# Reading a Helical Binding Site on a Putative Quinol Monooxygenase

A phenylalanine with an arginine right beside it, on a helix of the target, gives this site its character: one neighbor is greasy and aromatic, the other charged. A binder here has to satisfy both. The target is a putative quinol monooxygenase from Clostridium, and the sequence shown may be only one domain of it.

Target sequence: MVTVVAKFTLKEGKNEEFKEVAKELVHKSRQDRGCIAYSLNHDINEENVLSFIEQWESKESIIEHQKTEHFRTLFAKLKKLQQDDDEIEINMYEVIKFN

Starting binder sequence: SLKSFFRVLLRLEKKGLLTEEEAGGAFVMMFMAETYIRLILPPGERRRQRSLLDRFYDKVDKSKDDEKAAETAKKIANAESPYEAFEIAEEYVN

That pair is Phe71 and Arg72. Around it, the target's helices also offer Lys59, Ile63, Gln66, Phe75, Lys79 and Lys80, while its strands and an acidic loop supply Ile90, Met92 and Glu87. The binder is a small helical protein of 94 residues that lays much of its helix 2 across this surface. Structures and outcomes alike are computed, not measured, so experiments could show different effects on binding.

Each round makes one mutation in the baseline, meaning the best design so far. A mutation that does better by the score is carried forward; otherwise the baseline stays as it is.

## Helix 3 and the Ile63 neighborhood

Binder Pro43 sits on helix 3 and has no steady contact with the target. What should P43E do, swapping a rigid, uncharged residue for an acidic one?

The predicted effect is neutral, and the baseline stays. Glu43 finds no steady target contact either. A side chain that does not reach the target probably has little direct say in binding.

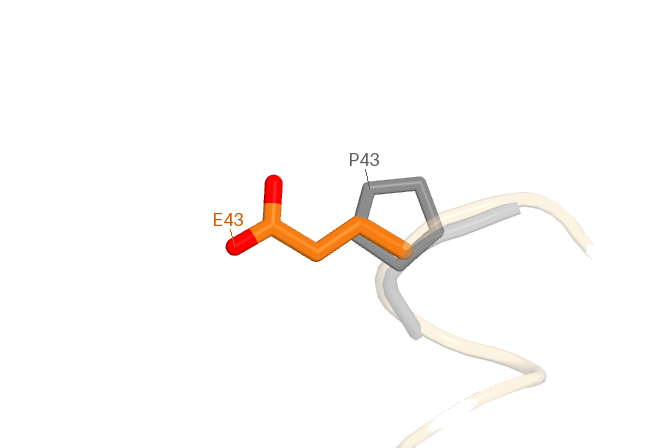
Close-up of P43E, with the old side chain gray and the new one orange; target residues would be blue, but none is close enough to be drawn. Each close-up shows one of several predicted models, with close polar atoms joined by dashes; only those that persist from model to model count as bonds in the text.

On helix 2, binder Ile40 packs against target Ile63. Does I40M, which trades a branched side chain for a longer, unbranched one, help or hurt?

I40M is superior by the score and joins the baseline. Met40 still packs on Ile63 and now also reaches Glu60, although the binder's Thr35 gives up its own packing on Ile63. The likely reason is methionine's extra length, which lets a greasy side chain cover more of the target.

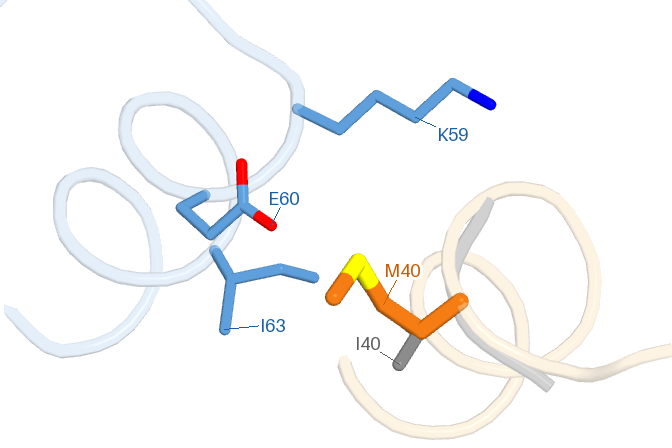
Close-up of I40M with target residues Lys59, Glu60 and Ile63.

## The Lys79 side, the strand and the loop

Binder Phe6, on helix 1, packs against target Lys79 and Lys80. F6Y keeps the aromatic ring and adds a hydroxyl. Is that small polar addition welcome beside two lysines?

Predicted affinity increases, so Tyr6 is carried forward. The contacts do not explain why: Tyr6 packs on Lys79 alone, and the binder's Phe31 no longer packs on Gln66. Perhaps a ring with a polar group simply suits charged surroundings better than a purely greasy one.

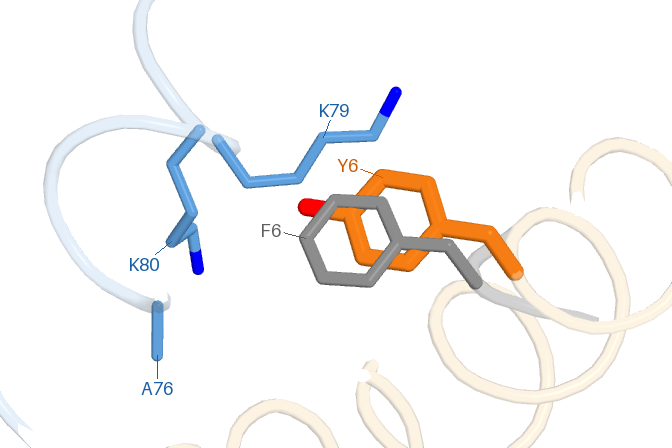
Close-up of F6Y with target residues Ala76, Lys79 and Lys80.

Binder Arg38, on helix 2, uses its side chain to hydrogen-bond to the backbone of target Ile90, and it packs on Met92. R38K keeps the positive charge but changes the end group. Is charge enough?

By the score, the two designs are about level, and Arg38 stays. Lys38 makes only slight contact with Ile90, and both the hydrogen bond and the Met92 packing are gone. Since so much contact disappears at so little cost, those interactions may contribute only modestly.

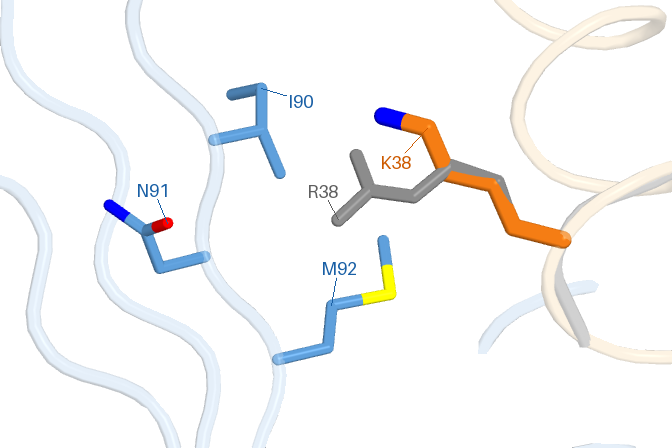
Close-up of R38K with target residues Ile90, Asn91 and Met92.

Binder Ser1 lies in the loop at the start of the chain, only lightly touching target Glu87. Would S1N, with a larger polar side chain, get a better grip?

Predicted affinity barely moves, and the baseline is unchanged. Asn1 does form a hydrogen bond to Glu87. One possible reading is that a bond at the chain's end, where proteins are often flexible, adds little.

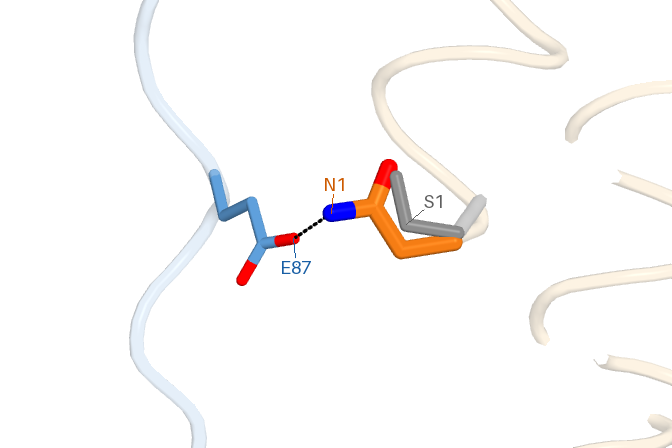
Close-up of S1N with target residue Glu87.

## Phe71, Arg72 and the Lys59 to Met92 contacts

Binder Val28, on helix 2, packs on target Phe71, Arg72 and Ala76. V28D puts a negative charge there. Does the attraction to Arg72 outweigh the loss of a greasy side chain?

It does not, according to the model: the predicted effect is strongly negative, and Val28 stays. The model no longer places the binder with confidence, so no contacts can be read for Asp28. A charge set against Phe71 and Ala76 probably costs more than the nearby arginine can repay.

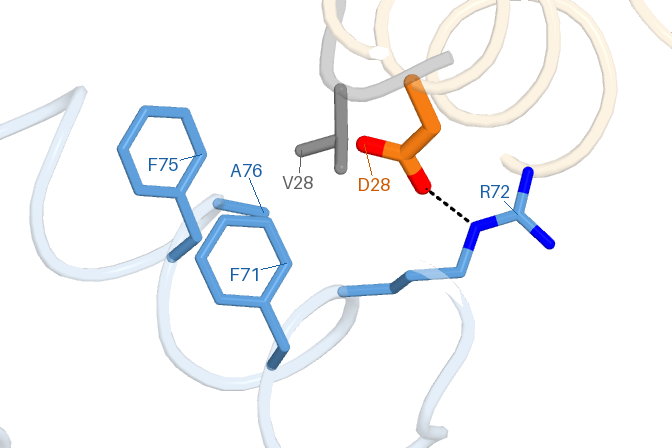
Close-up of V28D with target residues Phe71, Arg72, Phe75 and Ala76.

Binder Leu39, also on helix 2, packs on target Lys59, Ile62 and Met92. L39F stays greasy but adds bulk. Is there room for a ring?

L39F is inferior by the score and is not kept. Phe39 still packs on Lys59 and Met92, and its own backbone hydrogen-bonds to Lys59, but the contact with Ile62 is missing. The ring's size may fit this spot less well than leucine does.

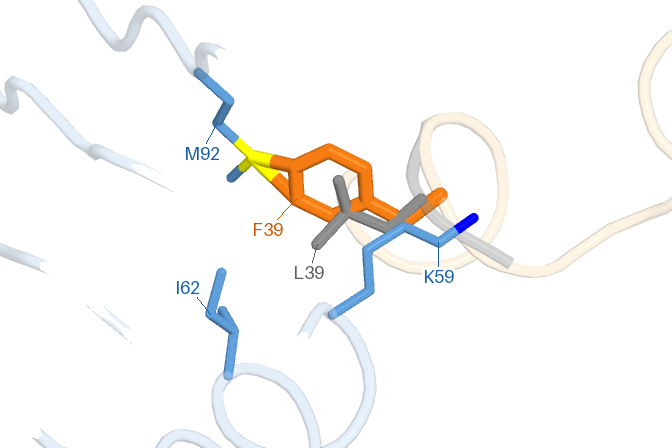
Close-up of L39F with target residues Lys59, Ile62 and Met92.

## Gln66, Lys67 and Lys80

Binder Met32, on helix 2, packs on target Gln66, Lys67 and Arg72. M32R brings a positive charge toward two residues that are already positive. Does repulsion win, or does the polar end group find a use?

Predicted affinity increases, and Arg32 enters the baseline. It packs on Gln66 and Lys67 but no longer on Arg72, and elsewhere the binder's Arg7 loses a salt bridge with target Asp85. Arginine's broad, flat polar end may suit Gln66 better than methionine's greasy one.

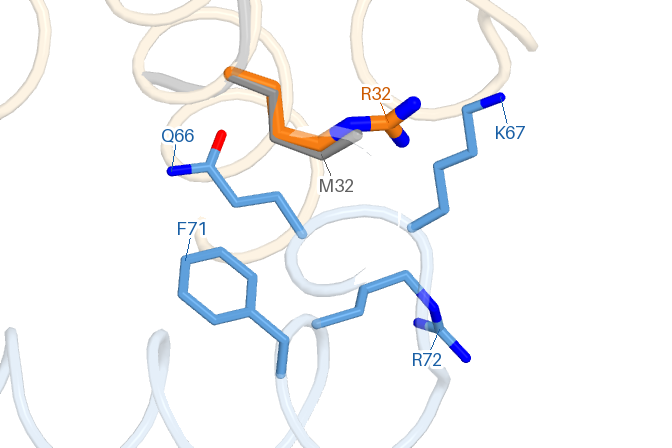
Close-up of M32R with target residues Gln66, Lys67, Phe71 and Arg72.

Binder Glu13, on helix 1, forms a salt bridge with target Lys80. E13V removes the charge altogether. How much is that salt bridge worth?

Little, on this evidence: the score hardly changes, and Glu13 stays. Val13 has no steady target contact, and binder Arg32 now lies near the like-charged Arg72. The baseline's Glu20 also pairs with Lys80, which may be why losing one acid matters so little.

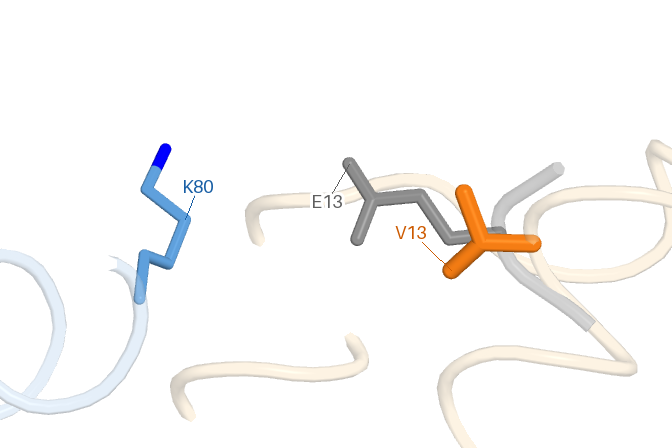
Close-up of E13V with target residue Lys80.

Binder Glu21, on helix 2, touches nothing steadily on the target. Does E21A, which trims away its charge, change anything?

There is no clear change in predicted affinity, and the baseline holds. Ala21 makes no steady contact either, though Arg32 again sits close to Arg72. As the mutated side chain is not at the interface, a neutral result is unsurprising.

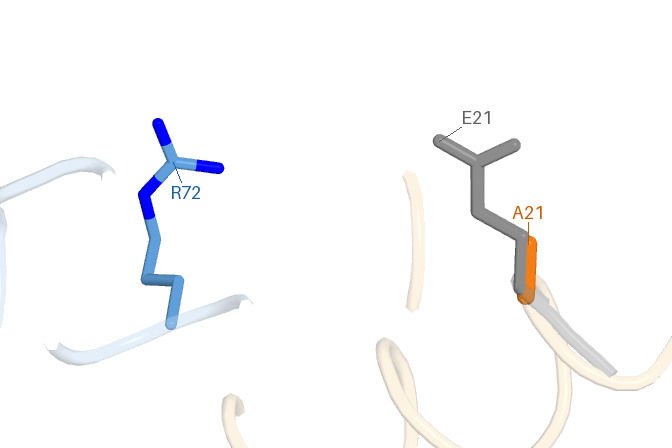
Close-up of E21A with target residue Arg72.

## The acidic loop

Binder Lys3, on helix 1, packs on target Asp85, Asp86 and Glu87, and its side chain hydrogen-bonds to the backbone of Asp85. K3Y gives up a positive charge facing three acids in return for an aromatic ring. Is that a bad bargain?

The score calls it roughly even, and Lys3 stays. Tyr3 packs on Lys79, Glu87 and Ile88 and hydrogen-bonds to the backbone of Ile88, while binder Arg7 and Leu10 now pack on Asp84. The new contacts may simply make up for the old.

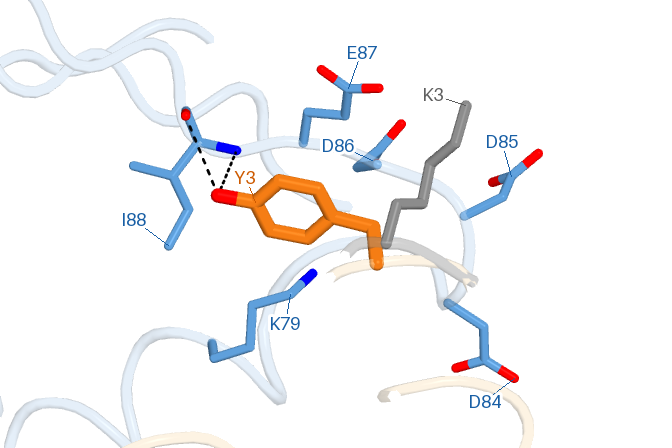
Close-up of K3Y with target residues Lys79, Asp84, Asp85, Asp86, Glu87 and Ile88.

## Helix 2 across Gln66 and Phe71

Binder Arg32 packs on target Gln66 and Lys67. R32K preserves the charge but replaces the broad end group with a single amine. Are the two interchangeable?

R32K is inferior by the score, so Arg32 remains. Lys32 packs on Gln66 and hydrogen-bonds to its backbone, but it loses Lys67. Positive charge alone, then, does not seem to be what this position rewards; the shape of arginine's end group may matter.

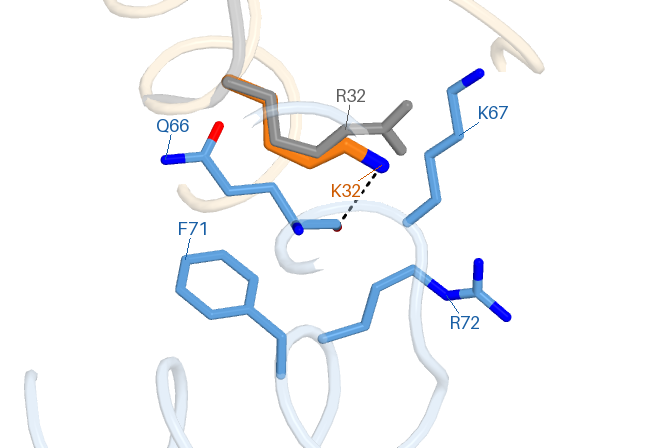
Close-up of R32K with target residues Gln66, Lys67, Phe71 and Arg72.

Binder Phe31 packs on target Phe71, Phe75 and Ile90. F31I keeps the side chain greasy but removes the ring. Does this spot need aromaticity?

Apparently not: the predicted effect is neutral, and the baseline keeps Phe31. Ile31 packs on the same three residues, while binder Leu2 and Phe27 gain contact with Ile88, and Thr35 with Met92. Greasy character may be enough here.

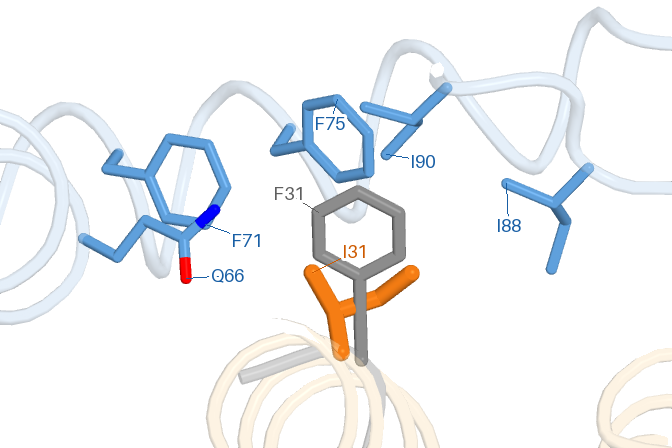
Close-up of F31I with target residues Gln66, Phe71, Phe75, Ile88 and Ile90.

R32H returns to the Arg32 position with a smaller side chain that is flat, polar and less firmly charged. Can it replace the packing on Gln66 and Lys67?

It performs about as well, though not better, so Arg32 stays. His32 packs on Ile63 and Gln66 and hydrogen-bonds to Gln66, and binder Phe31 also packs on Gln66. A flat, polar group is what histidine and arginine share, and that may be what suits Gln66.

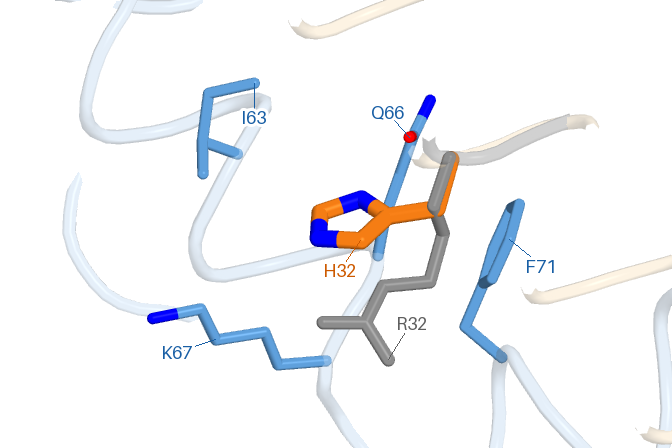
Close-up of R32H with target residues Ile63, Gln66, Lys67 and Phe71.

## Lys80 and Gln66

At binder Glu13, partner of target Lys80, E13H substitutes a ring that may carry some positive charge. Does the lysine object?

Not noticeably: predicted affinity is about the same, and Glu13 is retained. His13 has no steady target contact, and Arg32 comes near Arg72. With Glu20 available to Lys80, the acid at position 13 again looks dispensable.

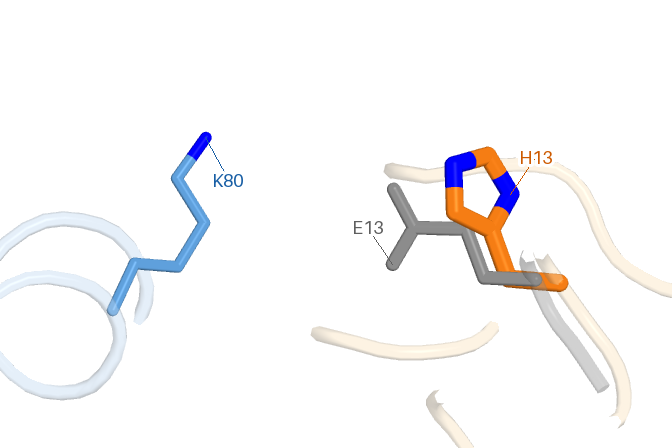
Close-up of E13H with target residue Lys80.

Binder Thr35, on helix 2, packs on target Gln66 and hydrogen-bonds to it. T35D can still hydrogen-bond but brings a full negative charge. Is the bond all that counts?

Predicted affinity decreases, and Thr35 stays. Asp35 keeps both the packing and the hydrogen bond, so these contacts do not explain the loss; Arg32 also moves near Arg72. Perhaps the added charge is costly beside Gln66, which has no opposite charge to offer.

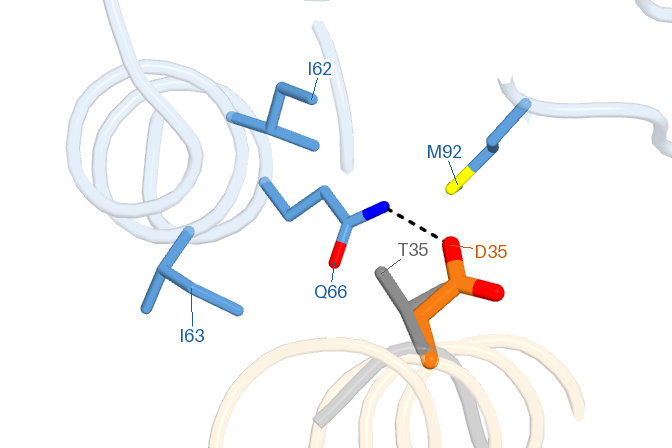
Close-up of T35D with target residues Ile62, Ile63, Gln66 and Met92.

## The design that results

The best design carries I40M, F6Y and M32R, and it is far superior to the start by the score.

Final binder sequence: SLKSFYRVLLRLEKKGLLTEEEAGGAFVMMFRAETYIRLMLPPGERRRQRSLLDRFYDKVDKSKDDEKAAETAKKIANAESPYEAFEIAEEYVN

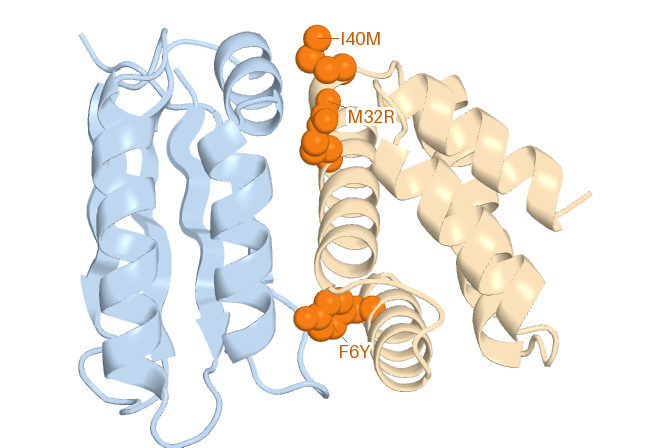
The whole final complex, with the target pale blue, the binder pale orange, and the side chains that differ from the start as orange spheres.

## What this target wants from a binder

The predictions favor a binder whose helix 2 carries most of the interface. Position 28 should stay greasy and uncharged against Phe71, Arg72 and Ala76; aspartate there is the most damaging mutation tried. Position 39 favors leucine over the bulkier phenylalanine, and position 40 favors the longer methionine over isoleucine. Position 31 accepts either phenylalanine or isoleucine, so a greasy side chain seems to matter more than a ring.

Near Gln66, the predictions favor arginine at position 32, with histidine about equal and methionine or lysine weaker. At position 35, threonine is preferred to aspartate, even though both make the hydrogen bond. On helix 1, tyrosine is favored over phenylalanine at position 6, for reasons the contacts leave open.

Elsewhere there is more freedom. Positions 1, 3, 13 and 38 tolerate the mutations tried, although their contacts change, and positions 21 and 43 do not steadily touch the target. What to avoid, above all, is a negative charge at position 28 and, less severely, at position 35. A new hydrogen bond is no guarantee of a gain, and a lost salt bridge is no guarantee of harm.